# Fitting a minibinder to an N-acetyltransferase domain

The binder covers a mixed surface of helices, strands and loops on its target, an N-acetyltransferase domain-containing protein. Aromatic rings and prolines lie there among charged side chains and accessible backbone. Every structure and outcome here comes from computational prediction, and none is measured.

Target sequence: MTTRLIPYEQLDAKQRQQLDALEVHPQQKSYSGDIYTALHTLLKAPEPGIKGFALLADEAPVAFLLLKRPPFLPHWADPDTATLHALQVDHRVQGMGYGRACLQALPAAARQAWPEIKGLMLSVDADNQAAFNLYLKQGWVDSGEAYRGRIGYERRLALMF

Starting binder, 63 residues: SKFMSGKAVVKELEKLFAEKDAAGIEKFLRSQGLDVDIDYERMFKSPEFPRIEKSLILDQLFK

The predicted pose of the binder on its target:
Amino acid sequence: MTTRLIPYEQLDAKQRQQLDALEVHPQQKSYSGDIYTALHTLLKAPEPGIKGFALLADEAPVAFLLLKRPPFLPHWADPDTATLHALQVDHRVQGMGYGRACLQALPAAARQAWPEIKGLMLSVDADNQAAFNLYLKQGWVDSGEAYRGRIGYERRLALMF
Amino acid sequence: SKFMSGKAVVKELEKLFAEKDAAGIEKFLRSQGLDVDIDYERMFKSPEFPRIEKSLILDQLFK
């Protein structure tokens, strides 16, 4: 099985239509949101600083994520990083390593998009153990409790280059 | 869950910002479990009205 993480702008019309149908489990939507929100954020951004990436498996999108830079960085992020948001794997193909594949490809994609960045950061709900463990296994470093979010407390993680 | 879906959140925020409904935005944020850290009434009257605020709200709601 071959996967590749590509910028949203490189998707063809069929792939964009398929991406619109990407869906996570309902309980995951409270963490990552849904594909509609992620695409609205990307496509309705009022200025540069948001990039979208899709993971293709056999040329079909199976996962999606956003990277953000100023002016869209959250207040808890270091100004020389990009932040990871809205990482979603379609629920019909979860458990096949696609979240890991996204995270393995992400540093190269991020540095190609913004060569000046020093690393990546994210915020994850403390009780989202599956996502938290995935990030730790991919070398992200837990910098402790960040702030209280609407669901619970958030952990701030970093992957510095 | 008591919280709105992502699509519903986007539609409500678009409506509230288009109407410049500062009280509505504050009420909406509290209903979704967020603190209100910005004076939206002052924001809408400012010549430097921040165009990115909807994106920042969405980041607080979804990761």

The binder's first helix lies against target Tyr36, Thr37 and His40. Its fourth helix runs past target Pro46, Phe72 and Lys68, ending near target Arg150. Each step swaps residues in the parent sequence, the best design so far, and is compared with it.

## The binder's C-terminal end and target Arg150

The first swap, L61K, ranks far worse than the starting design. Binder Leu61, at the end of the fourth helix, rests against target Arg150 and hydrogen bonds to it through the backbone. The variant cannot be placed reliably, but lysine plausibly brings an unwelcome positive charge beside the arginine.

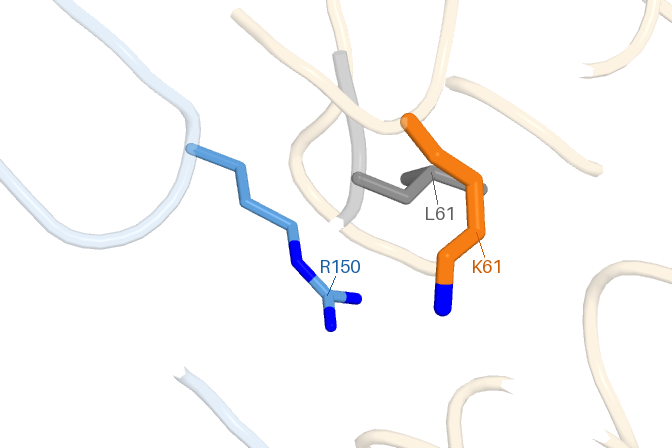
L61K beside target Arg150, with the variant laid onto the earlier pose, the old side chain gray, the new one orange and the target blue. These views use one predicted model apiece and draw its polar contacts as dashes; only those that persist from model to model count as bonds in the text.

K63T scores below the parent sequence. The binder's terminal Lys63 makes backbone hydrogen bonds with target Tyr31 and Ala86 and lies against Ser123 and Glu154. Short, branched threonine may lack the reach for this site, although its position is uncertain.

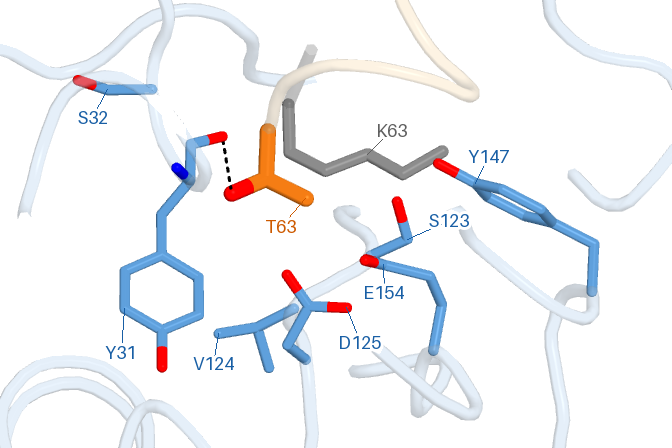
K63T among target residues including Tyr31, Ser123, Tyr147 and Glu154.

D59P also ranks worse. In the fourth helix, binder Asp59 forms a salt bridge with target Lys68 and touches His85. Proline removes the charge and tends to distort helices; with no dependable pose, either could be responsible.

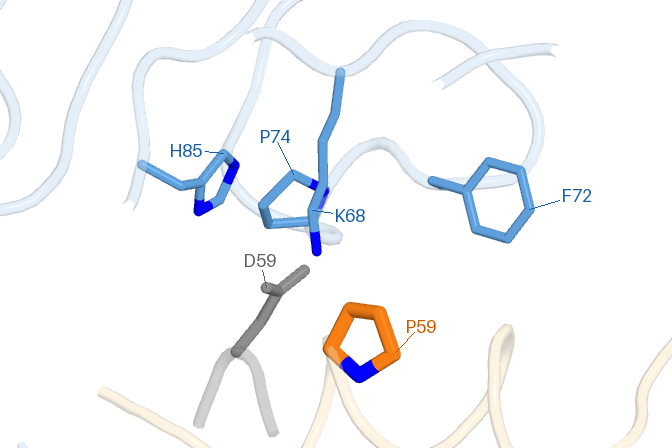
D59P laid onto the earlier pose, near target Lys68, Phe72, Pro74 and His85.

With Q32M + G33M, the design scores far below the parent sequence. Binder Gln32, in the second helix, hydrogen bonds to target Arg150, which the binder's loop residue Gly33 only grazes. Methionine is a poor hydrogen-bond partner, and replacing glycine may strain the loop, but the variant's placement is too uncertain to tell.

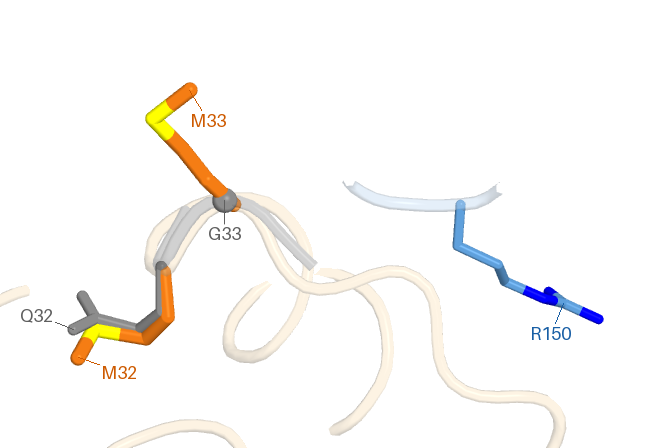
Q32M + G33M beside target Arg150.

## The patch around target Pro46

R51F ranks better and becomes the parent sequence. Binder Arg51, in the fourth helix, leans on target Pro46. Phenylalanine keeps that contact and adds target Thr41, Lys44, Ala45, Ile50 and Phe72. Its ring probably suits this largely nonpolar patch better than a charged group does. The gain comes despite losses elsewhere, including binder Leu61's backbone hydrogen bond to target Arg150.

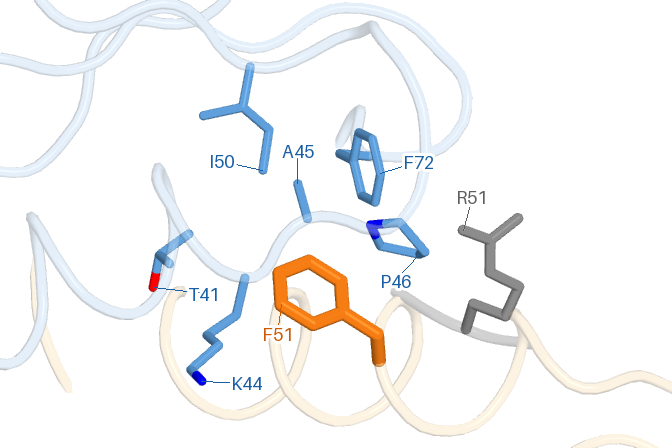
R51F among target Thr41, Lys44, Ala45, Pro46, Ile50 and Phe72, with the old binder laid onto the new pose.

## Target Asp34, His40 and Arg150

S5D scores below the new parent sequence. In the binder's opening loop, serine and aspartate alike only brush target Asp34, but the swap puts two negative charges close together. Repulsion may explain why binder Lys7 loses its backbone hydrogen bonds to target Asp34 and Thr37. New contacts at the binder's tail do not appear to compensate.

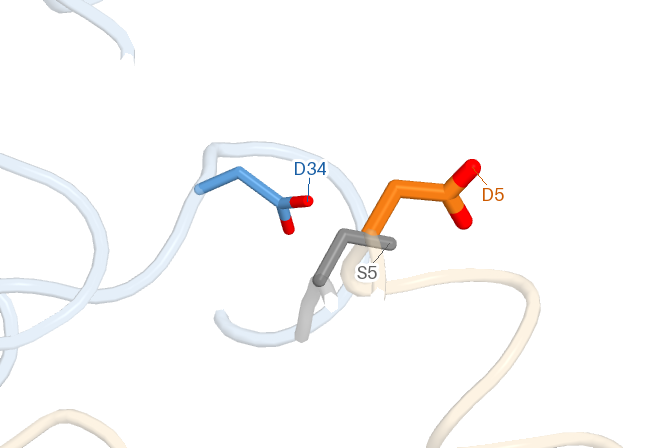
S5D next to target Asp34.

E14D + L61F ranks far better, and both swaps join Phe51 in the parent sequence. In the first helix, binder Asp14 keeps glutamate's hydrogen bond to target His40 but loses the close packing. Binder Phe61 lies against target Arg150, as leucine does, and restores the backbone hydrogen bond. Binder Leu34 also meets that arginine, while Phe3 and Phe62 lose contact with it. Aromatic rings pair well with arginine's flat, charged end, a plausible benefit, though this step cannot separate the swaps.

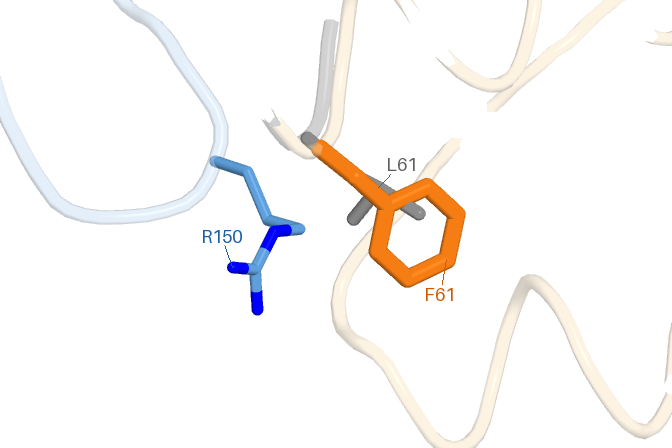
L61F beside target Arg150.

## Along the fourth helix and tail

E48R + D59S scores far below the parent sequence. Binder Glu48 hardly reaches the target, whereas Arg48 forms a salt bridge with target Glu47. Further along the helix, Ser59 gives up aspartate's salt bridge to target Lys68 and hydrogen bond to His85. One charge pair is thus traded for another, apparently on poor terms.

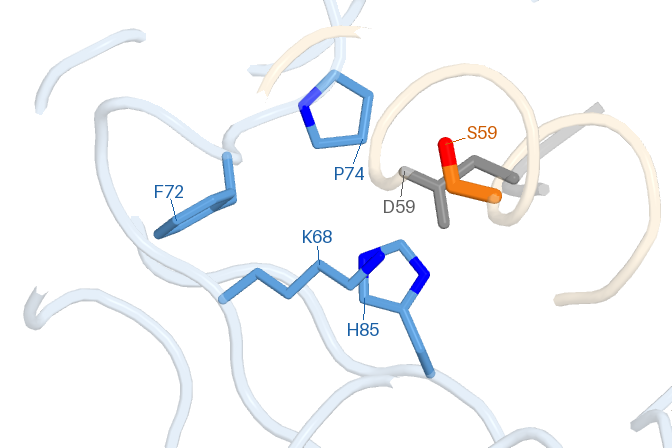
D59S near target Lys68, Phe72, Pro74 and His85.

F61K ranks worse. The binder's new lysine loses phenylalanine's packing and backbone hydrogen bond with target Arg150 and merely skims target Ser30. Binder Leu34 loses the arginine too. As with L61K, repulsion between positive charges is a reasonable explanation.

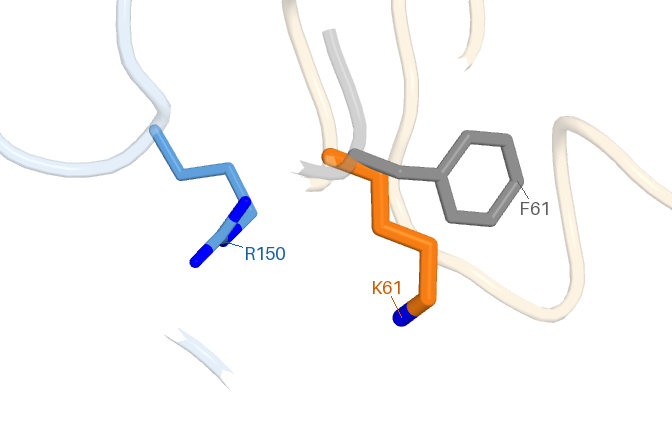
F61K beside target Arg150.

On its own, E48R ranks level with the parent sequence and is not kept. The salt bridge from binder Arg48 to target Glu47 forms again, so an added charge pair need not improve predicted binding. This points to D59S as the costly half of the earlier pair.

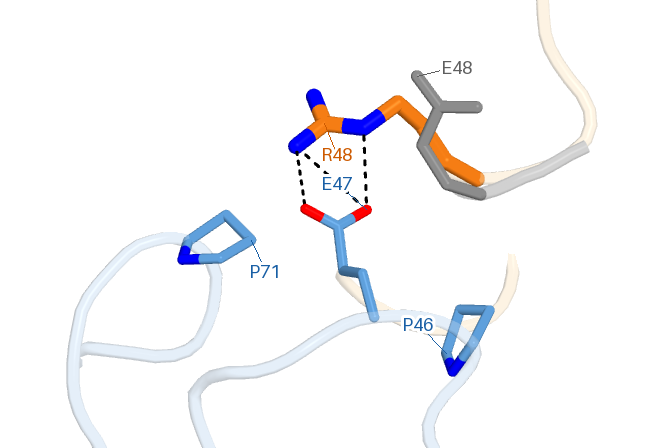
E48R near target Pro46, Glu47 and Pro71.

F51A + F62D ranks far worse. Binder Ala51 retains only target Pro46 from the patch that phenylalanine covers. In the tail, Asp62 meets target Thr37 and Ala86 in place of Ser32 and Gly33, and binder Phe61 loses its backbone hydrogen bond. Removing either ring could contribute.

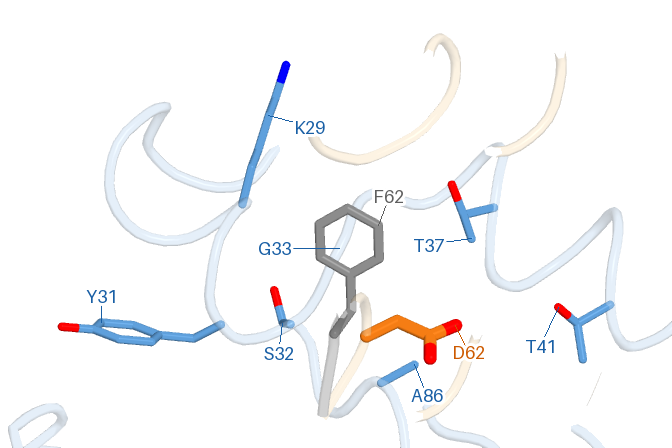
F62D among target residues including Ser32, Gly33, Thr37 and Ala86.

The next step, K45A + F61L, scores far below the parent sequence. Binder position 45, in the third helix, has no lasting target contact with either side chain. Leu61 keeps both kinds of contact with target Arg150, but binder Leu34, Phe62 and Lys63 lose packing against target Arg150, Ser32 and Ser123, respectively. The ring may help seat its neighbours, though K45A could also affect the binder's own fold.

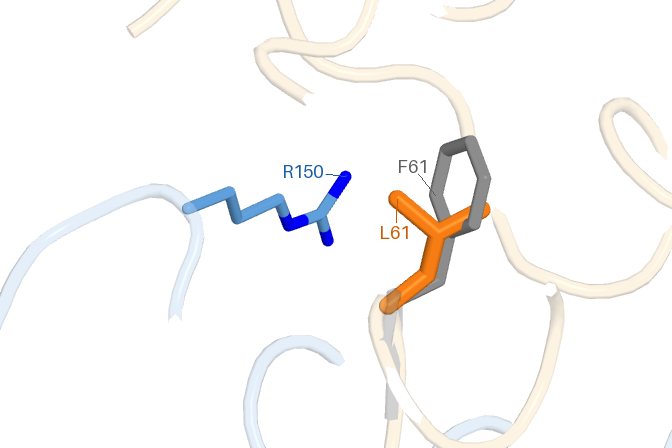
F61L beside target Arg150.

## Polar contacts at target Lys68 and His40

K7M + D59T ranks far worse. Binder Lys7, in the first helix, lies against target Tyr36 and hydrogen bonds through its backbone to Asp34 and Thr37. The variant has no trustworthy placement, but neutral threonine cannot reproduce binder Asp59's salt bridge to target Lys68. That fits the other swaps at position 59, without ruling out a cost from methionine.

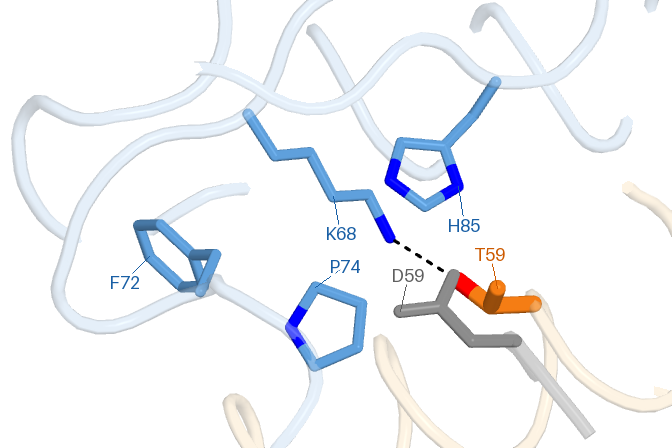
D59T near target Lys68, Phe72, Pro74 and His85.

S55E + L56I likewise scores far below the parent sequence. In the fourth helix, binder Ser55 hydrogen bonds to target Lys68, while Leu56 skirts target Phe72, Leu73 and Pro74. Glutamate may be too long despite its complementary charge, and isoleucine favors helices less than leucine. The uncertain pose leaves both ideas open.

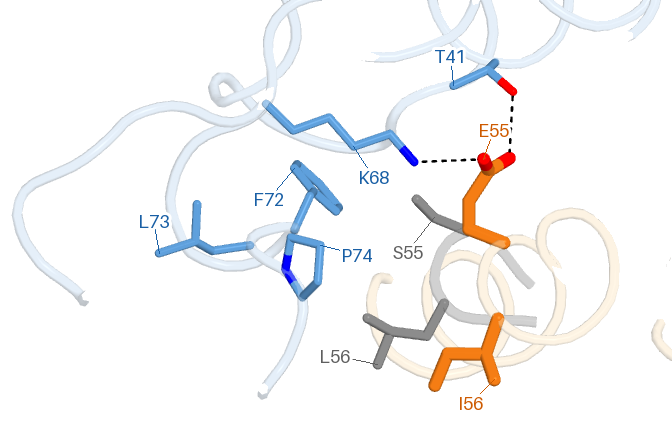
S55E + L56I near target Thr41, Lys68, Phe72, Leu73 and Pro74.

With D14E + F62V, the design ranks far worse and cannot be positioned reliably. Binder Asp14 hydrogen bonds to target His40, as glutamate does in the starting design. Valine may cover target Ser32 and Gly33 less well than binder Phe62, but neither swap is tested alone.

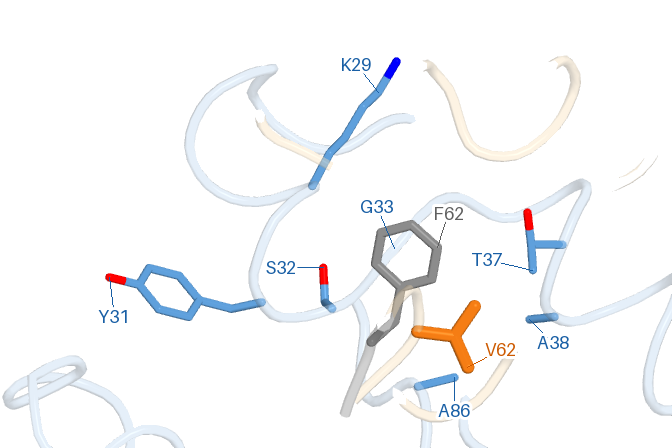
F62V among target residues including Tyr31, Ser32, Gly33 and Ala86.

## Around target Pro71 and Phe72

S5Y + I52R scores far below the parent sequence. Binder Tyr5 reaches target Lys29, Ser30 and Arg150, where serine only grazes Asp34. Binder Arg52 keeps isoleucine's contacts with target Pro71 and Phe72 and adds a salt bridge to Glu47. However, binder Gly6 and Phe61 lose backbone hydrogen bonds, and Leu58 leaves target Thr37. The new contacts may pull the binder out of a better position.

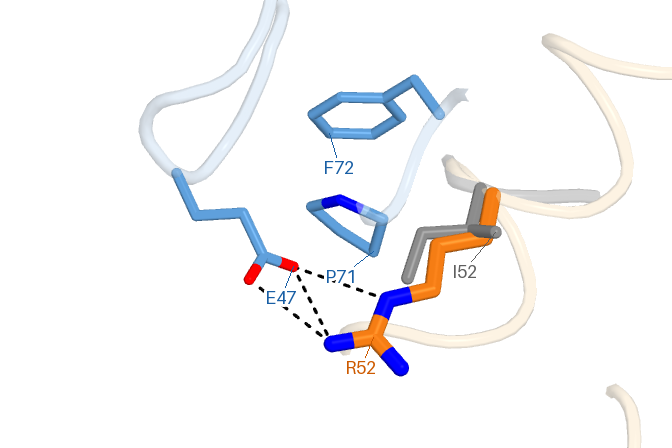
I52R near target Glu47, Pro71 and Phe72.

F51W + L56V ranks far worse. Binder Trp51 touches the same target residues as phenylalanine, while Val56 loses leucine's faint contact with the target loop. Binder Lys7 and Leu58 both lose contacts with target Thr37. The larger ring may shift the binder, or valine may weaken the helix; the local contacts do not settle it.

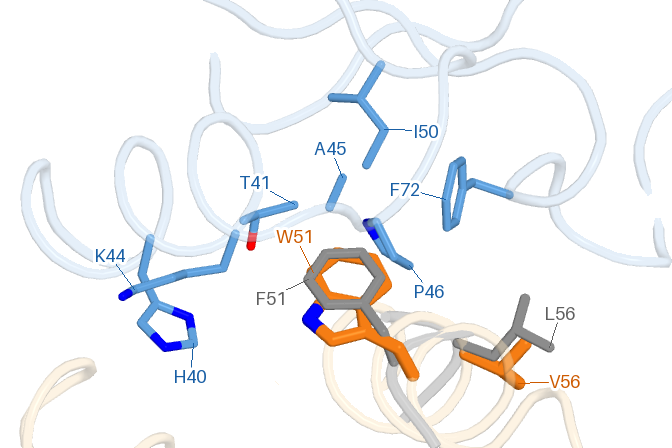
F51W + L56V near target residues including Thr41, Pro46, Ile50 and Phe72.

## The whole interface

The best design carries E14D + R51F + L61F. It ranks far better than the start, and its interface is predicted with confidence.

Final sequence: SKFMSGKAVVKELDKLFAEKDAAGIEKFLRSQGLDVDIDYERMFKSPEFPFIEKSLILDQFFK

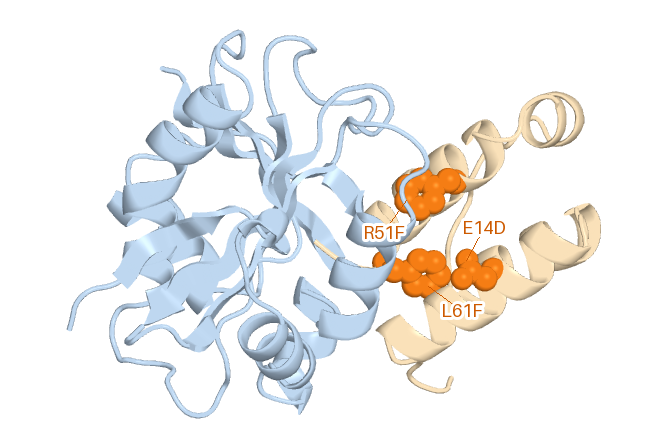
The final complex, with the target pale blue, the binder pale orange and side chains that differ from the start as orange spheres.

The predictions favor phenylalanine at binder position 51, against the target patch around Pro46, Ile50 and Phe72, and at 61, against target Arg150, although Phe61's gain is seen only alongside Asp14. Between the rings, they favor a negatively charged Asp59 facing target Lys68 and His85. At the tail, the long Lys63 is preferred to threonine.

Paired swaps give weaker support for keeping the binder's small, polar Ser55, nonpolar Ile52 and aromatic Phe62. The first helix contributes backbone hydrogen bonds from Gly6 and Lys7 to target Asp34 and Thr37, with binder Val10 and Asp14 meeting target His40.

The predictions disfavor lysine at binder position 61, aspartate at 5 and loss of the charge at 59. Extra salt bridges to target Glu47 bring no predicted advantage, so weigh any new contact against those it displaces.